Tuning a minibinder for a GNAT family acetyltransferase

The target is a GNAT family N-acetyltransferase from Roseibium.

Target sequence: MLQPARTWFRTKRQKSCNEPFSGVSGLSGTFRPLRGDEKSAFRDLLLRLDPESRRNRFAMTVDDSFLVSYAETSFAQSPVIFGYFEDGVLRGTAELRTLPEPHMAEAAFCVEKGWRRNGVGTRLMDALLNEARDLQIEHIYISCLAANHTMQALARKFAARLTYQSGDMIGLIKAPKARMKDWIRNNVARTLFQPRRLASAASGQQS

Starting minibinder sequence: NKKKIERKIKIIKYILKIIEYIIAKLRKALFNSKTSKKKKKKIQKLIQIFWKIYLFLMVKLHKLEKKLQNL

A model of the two together, with the target as the first chain:
Amino acid sequence: MLQPARTWFRTKRQKSCNEPFSGVSGLSGTFRPLRGDEKSAFRDLLLRLDPESRRNRFAMTVDDSFLVSYAETSFAQSPVIFGYFEDGVLRGTAELRTLPEPHMAEAAFCVEKGWRRNGVGTRLMDALLNEARDLQIEHIYISCLAANHTMQALARKFAARLTYQSGDMIGLIKAPKARMKDWIRNNVARTLFQPRRLASAASGQQS
Amino acid sequence: NKKKIERKIKIIKYILKIIEYIIAKLRKALFNSKTSKKKKKKIQKLIQIFWKIYLFLMVKLHKLEKKLQNL
Repeated sequence: MLQPARTWFRTKRQKSCNEPFSGVSGLSGTFRPLRGDEKSAFRDLLLRLDPESRRNRFAMTVDDSFLVSYAETSFAQSPVIFGYFEDGVLRGTAELRTLPEPHMAEAAFCVEKGWRRNGVGTRLMDALLNEARDLQIEHIYISCLAANHTMQALARKFAARLTYQSGDMIGLIKAPKARMKDWIRNNVARTLFQPRRLASAASGQQS
Repeated sequence: NKKKIERKIKIIKYILKIIEYIIAKLRKALFNSKTSKKKKKKIQKLIQIFWKIYLFLMVKLHKLEKKLQNL
């Protein structure tokens, strides 16, 4: 039997808010893909980032003009962006961007500073990996600054191979093929649980 | 004028695709089990350099596309 401490640690950090498939959350928000008409919400999240968070995300100093351009470009080129919404405000994202090589993707995580605890990152990674499996993506690169202790722990939790150079972390996650049982359960729950939320969000997409 | 801006946009888009390919190759080498720690340090530094060039060109591309839209 493995460690009770591992179970305790997960429970303490992720009280009821990190229960997969439940939809009940100690986090008062919703995890879902962004719609095409939510580009401004993504832009506004990036613009709210403090300088350290911007450097964590982009590994350089960036101004508001860059962030506006990035948000527009990211939606045009790599539309799979999973978000955490609390009280109608986007507080965190996981971008999944396909790469020229087949079965390869890049992921980027951004969670606003006040929401980096309580399992938001874990839930975003779970959603991103489920989406990657559905898209037959086998390998995912991630990058962040090494000072982002929470992202390091998250990457290790998902068995990422990590390298640390010059204050940066680059990780590689192998997304194994979903077993038929796990795939069916995850996609049925997402369809049944998400269609009402996605249908509401999708109707706003047309504007 | 408009034609010159369109040519710059096409060139930058092509360069961005090349840089994406270069970064992909470097990432693959970074996670090769036979790559030494010394080489990994060099490879990761190169990735940082190409990524910064990529981001600079992406911003420049966006500015040129907006300028073209306003013509």

All structures here are modeled, and every effect on binding is a prediction rather than a measurement.

What happens with K to L at position 13, a site in the binder's first helix with no lasting target contact? The mutation is disfavored by the calculation, so the starting design remains the parent sequence. The variant has no reliable bound pose, leaving no contacts to explain why.

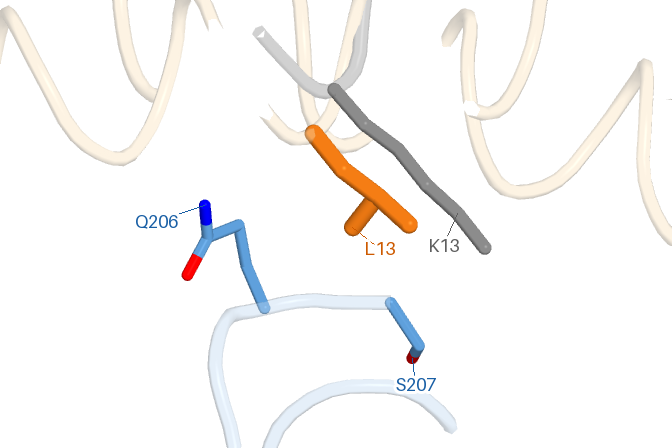
K to L at position 13 with target Q206 and S207, showing the old side chain in gray, the new in orange and the target's residues in blue. Here and below, any dashes link polar atoms that lie close in one sampled model; the text counts only contacts that most of the models share.

What about E to Q at position 20, Q to F at position 44 and V to P at position 59? E20 grazes target P100. In the second helix, Q44 hydrogen-bonds to target T163 and the D168 backbone, while V59 rests on target F66. The trio underperforms in silico and cannot be placed with confidence. Proline may disrupt the helix, though this trial cannot separate the mutations.

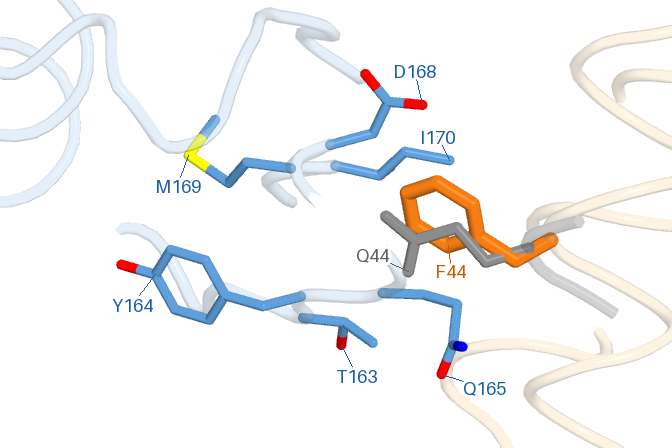
Q to F at position 44, with target T163, Q165, D168 and I170.

How does the binder fare with Q to N at position 48, L to Y at position 55 and M to Y at position 58? Q48 hydrogen-bonds to target D168, while L55 and M58 together cover target M60, F66, Y70 and T73. This set is predicted to diminish binding sharply. No dependable pose emerges; perhaps two bulky, hydroxyl-bearing rings fit this largely hydrophobic patch poorly.

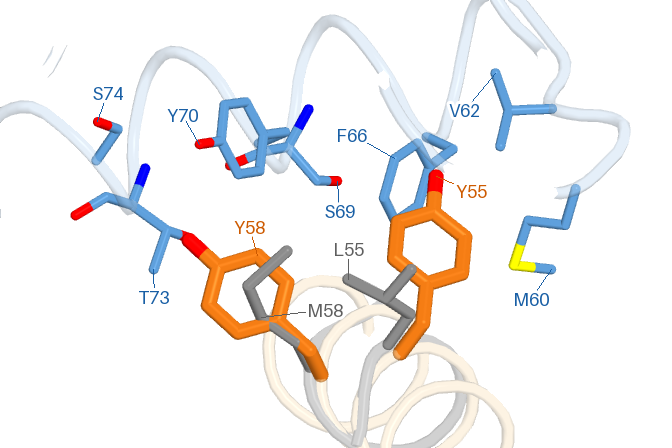
L to Y at position 55 and M to Y at position 58, overlaid on the parent's pose with target M60, F66 and Y70.

What follows from Y to F at position 21, R to Q at position 27 and F to M at position 31? Y21 has no regular partner, R27 forms a salt bridge with target E106, and F31 nestles among target Y141, R161, T163 and I170 through L172. The calculation strongly disfavors the combination. Its placement is uncertain, but losing the well-surrounded F31 ring is one plausible cost.

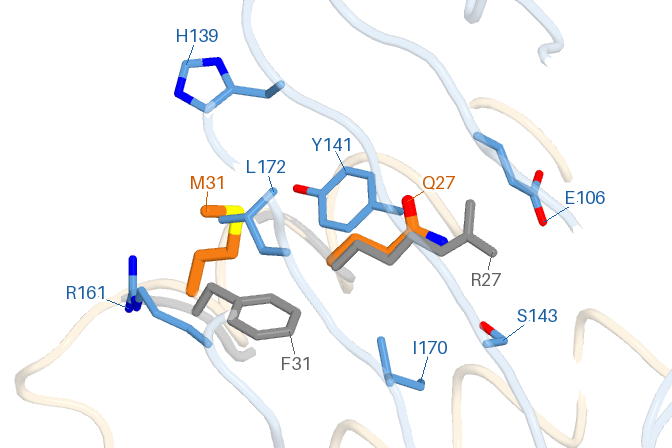
R to Q at position 27 and F to M at position 31, overlaid on the parent's pose with target E106, Y141 and I170.

What does L to H at position 30 do? The leucine lies against target I170. Predicted binding falls steeply. The model settles on no clear pose, and a polar ring is probably a poor partner for the isoleucine.

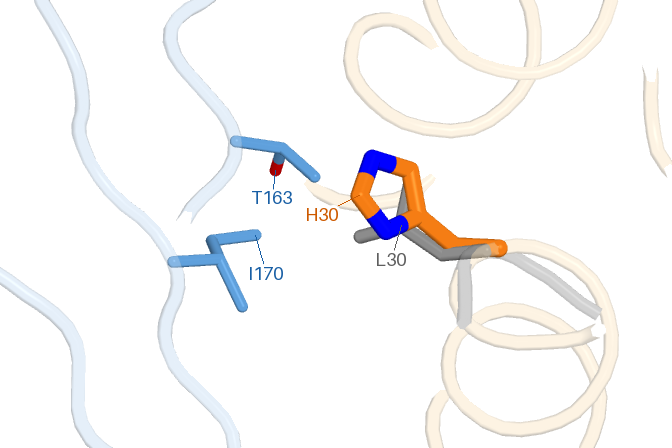
L to H at position 30, overlaid on the parent's pose with target T163 and I170.

And L to Y at position 30, replacing the same contact with target I170? It underperforms in silico, though less severely than histidine. Again the pose is unresolved. Together, the two trials suggest that this spot prefers an aliphatic side chain to a ring with polar atoms.

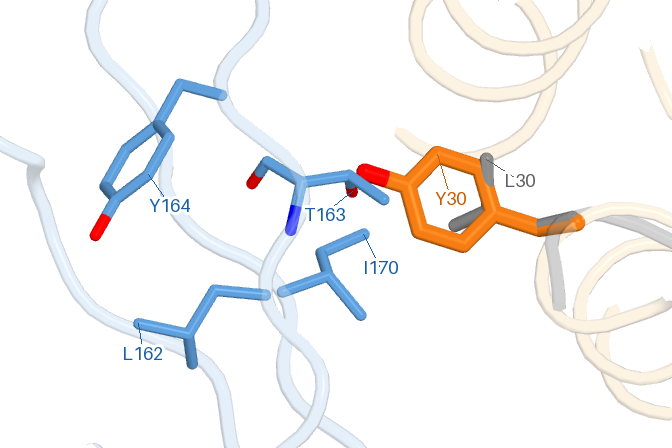
L to Y at position 30, overlaid on the parent's pose with target L162, T163, Y164 and I170.

What comes of K to L at position 13, R to V at position 27 and M to F at position 58? K13 has no stable contact, R27 engages target E106 and Y141, and M58 meets target F66, Y70 and T73. The calculation favors this set, and all three mutations enter the parent sequence. L13 only brushes target Q77, while V27 gives up the salt bridge and sits against target M104 and Y141. Binder F58 lies along target Y70, T73, S74 and Q77, and binder I23, A24 and K25 gain contacts too. Better hydrophobic packing at position 27 or 58 is a likely reason, since L13 alone is disfavored.

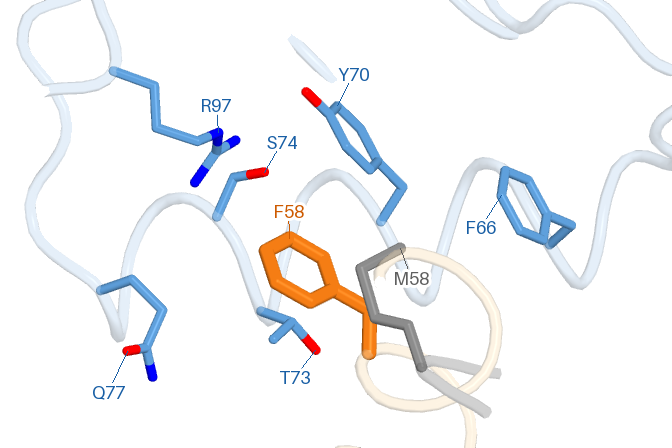
M to F at position 58, with target Y70, T73, S74 and Q77.

How does Q to F at position 44 behave alone? In this parent, the glutamine touches target Q165 and I170 and hydrogen-bonds to the D168 backbone. The mutation is strongly disfavored by the calculation. The lost hydrogen bond may matter in this background, but without a trustworthy pose the cause stays open.

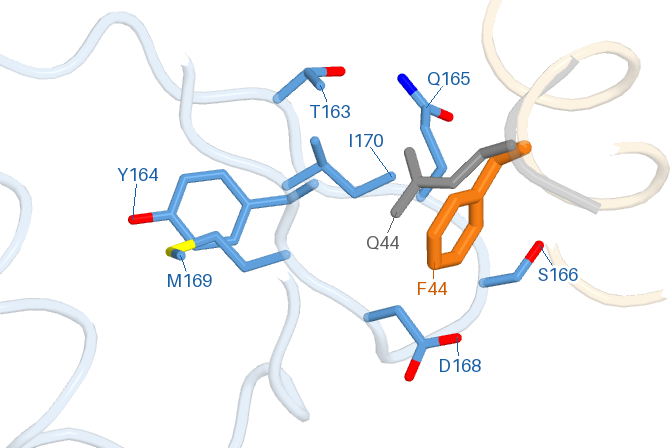
Q to F at position 44, overlaid on the parent's pose with target Q165, D168 and I170.

What is the effect of E to M at position 20, F to I at position 31 and F to D at position 56? E20 leans on target L99 and P100, F31 contacts target R161, T163 and I170 through L172, and F56 skims target M60. The variant underperforms badly in silico and has no convincing placement. As with the earlier methionine, removing the F31 ring is a suspect, though never an isolated one.

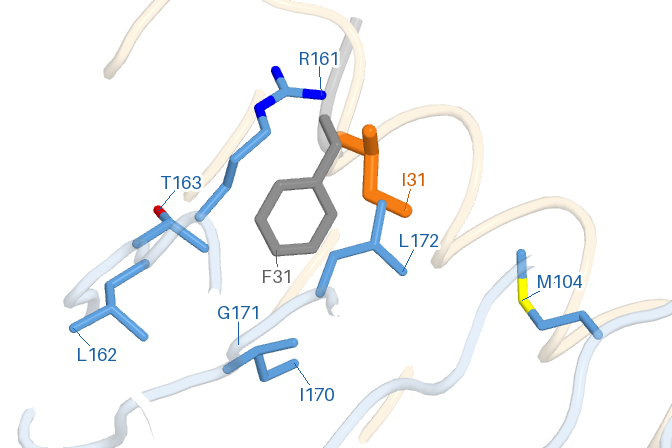
F to I at position 31, overlaid on the parent's pose with target R161, T163, I170 and L172.

What about E to Q at position 20 by itself? The glutamate sits against target loop residues L99 and P100. This mutation is predicted to boost binding greatly, and it joins the parent sequence. Q20 keeps the same neighbors, so the local contacts do not explain the gain. Farther off, binder V59 reaches target Y70 and binder H62 gains a backbone hydrogen bond with target T73, while some other contacts fade. The binder may be seated a little differently.

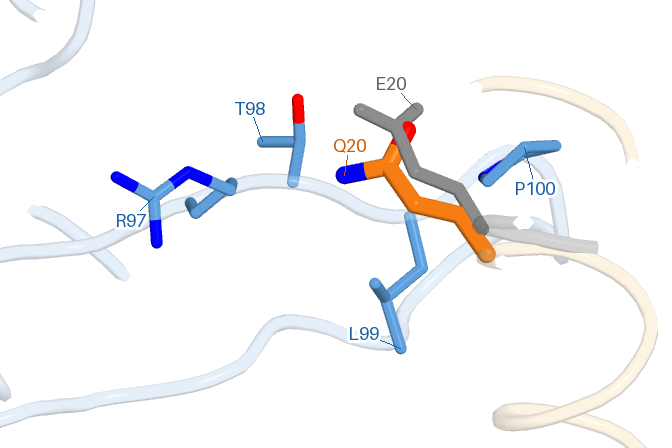
E to Q at position 20, with target R97, T98, L99 and P100.

Where do Y to K at position 21, Q to F at position 44 and Q to V at position 48 lead? Y21 rests on target P100, Q44 hydrogen-bonds to target T163 and D168, and Q48 does so to target S143 and D168. The calculation disfavors the result. F44 spreads over target T163 to Q165 and D168 to I170, but V48 cannot make the old hydrogen bonds and K21 hardly reaches the target. Binder K25 also loses its salt bridge to target E101. These losses may outweigh the added packing.

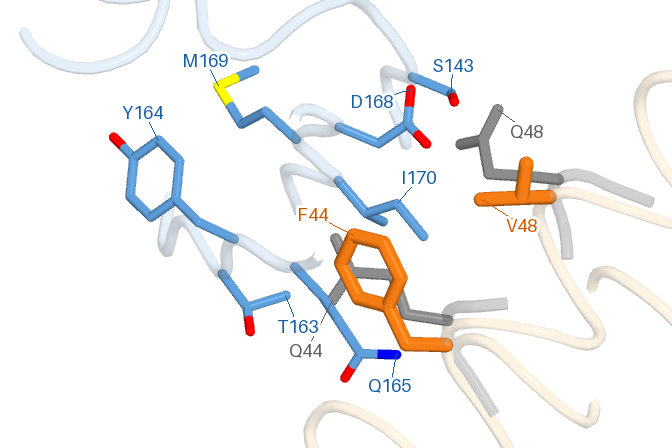
Q to F at position 44 and Q to V at position 48, with target S143, Y164, D168 and I170.

What happens with Q to D at position 20, Q to F at position 44 and W to K at position 51? Q20 touches target L99 and P100, Q44 has its hydrogen bonds to target T163 and D168, and W51 just grazes target E106. The variant outperforms in silico and becomes the parent sequence. D20 keeps the loop contacts and adds a salt bridge to target R97, K51 forms another with target E106, and F44 covers the same strand residues as in the previous trial. Because every earlier variant with F44 is disfavored, the charge pairs may supply the gain, although neither is tested alone.

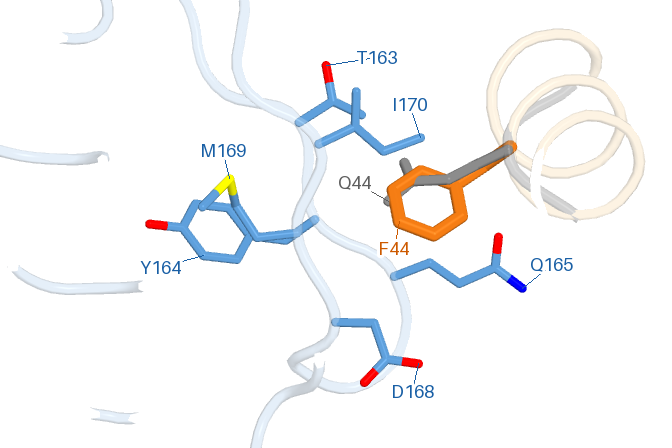
Q to F at position 44, with target T163, Y164, Q165, D168, M169 and I170.

How do L to W at position 30, F to Y at position 31 and E to Q at position 65 play out? L30 touches target T163 and I170, F31 sits across target R161 to T163 and I170 to L172, and E65 has no consistent partner. They are predicted to diminish binding substantially. W30 adds target L172 and Q65 stays unengaged, but Y31 meets only target H139 and L172, losing the backbone hydrogen bond to R161. The larger side chains may push residue 31 out of its niche.

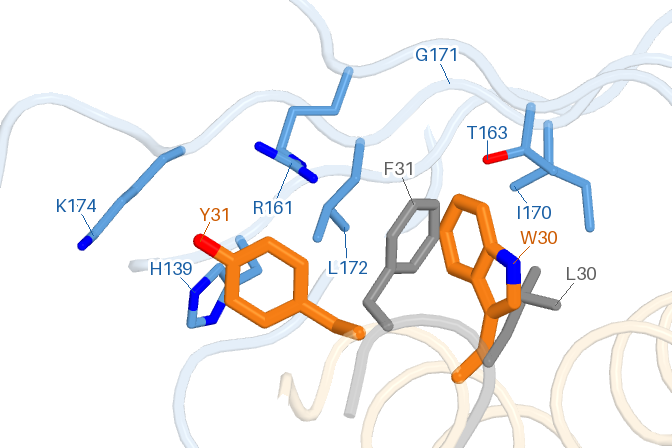
L to W at position 30 and F to Y at position 31, with target H139, R161, I170 and L172.

What about Q to F at position 48, K to H at position 52 and L to P at position 55? Q48 hydrogen-bonds to target S143, K52 skims target A59 and M60, and L55 fits against the target's F58, M60, F66 and Y70. In silico, this variant underperforms by a wide margin. F48 trades its hydrogen bond for packing, H52 stays peripheral, and P55 retains only target M60 and F66. Binder H62 also loses hydrogen bonds, as might happen if proline distorts the helix.

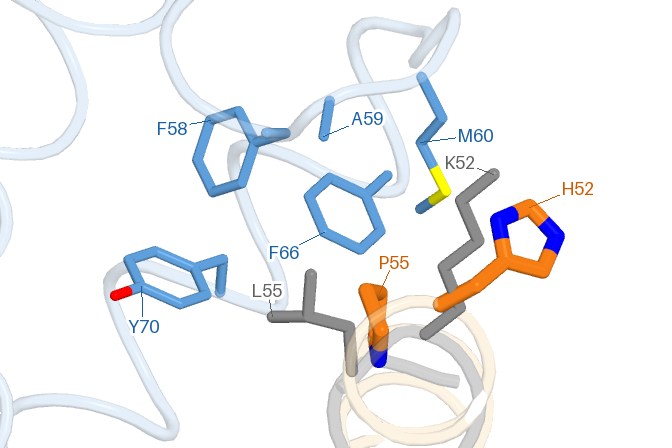
K to H at position 52 and L to P at position 55, with target F58, M60, F66 and Y70.

What results from L to M at position 30, K to L at position 45 and I to V at position 47? L30 contacts target T163 and I170, K45 lies on target Q165, and I47 also meets I170. The set is heavily disfavored by the calculation. M30 and V47 both keep I170, but M30 loses T163 and L45 scarcely reaches Q165. Looser packing may contribute, though such modest shifts do not fully explain so large a drop.

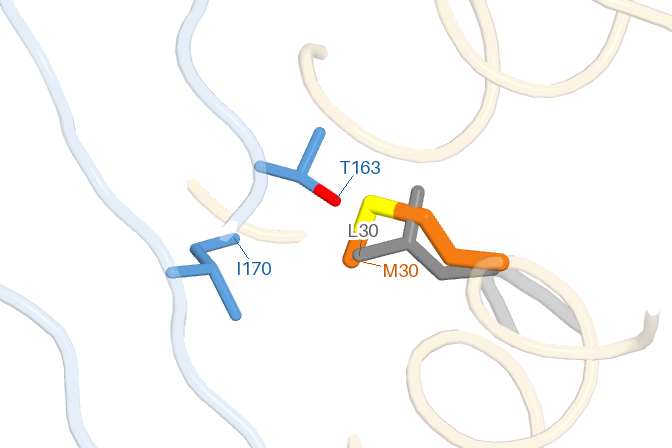
L to M at position 30, with target T163 and I170.

The best design overall comes from the twelfth trial and far outperforms the start in silico, with a confidently modeled interface. Its new residues are L13, D20, V27, F44, K51 and F58.

Final sequence: NKKKIERKIKIILYILKIIDYIIAKLVKALFNSKTSKKKKKKIFKLIQIFKKIYLFLFVKLHKLEKKLQNL

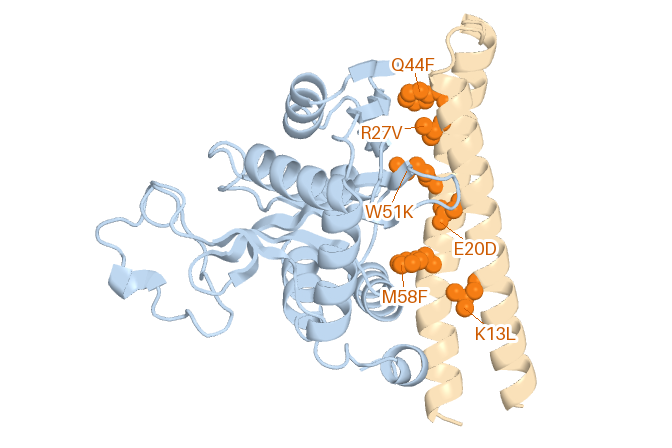
The final complex, with the target in pale blue, the binder in pale orange and side chains that differ from the start as orange spheres.

Against this target, the predictions favor a binder that covers two largely hydrophobic areas. On the strands around target Y141, T163 and I170, they favor leucine at binder position 30 and phenylalanine at 31, supported by V27 and I47. Binder F44 packs broadly there, but is favored only alongside D20 and K51. Around target F66, Y70 and T73, the preferred binder offers nonpolar L55, F58 and V59, with H62 adding hydrogen bonds.

Between these areas, the predictions favor matched polar partners: binder D20 with target R97, binder K28 with target E101, binder K51 with target E106, and binder Q48 with target S143. At position 20, glutamine is also strongly preferred to glutamate. The calculations argue against rings at position 30, replacing F31 or Q48, and proline in the second helix, though only the first of these warnings rests on single mutations.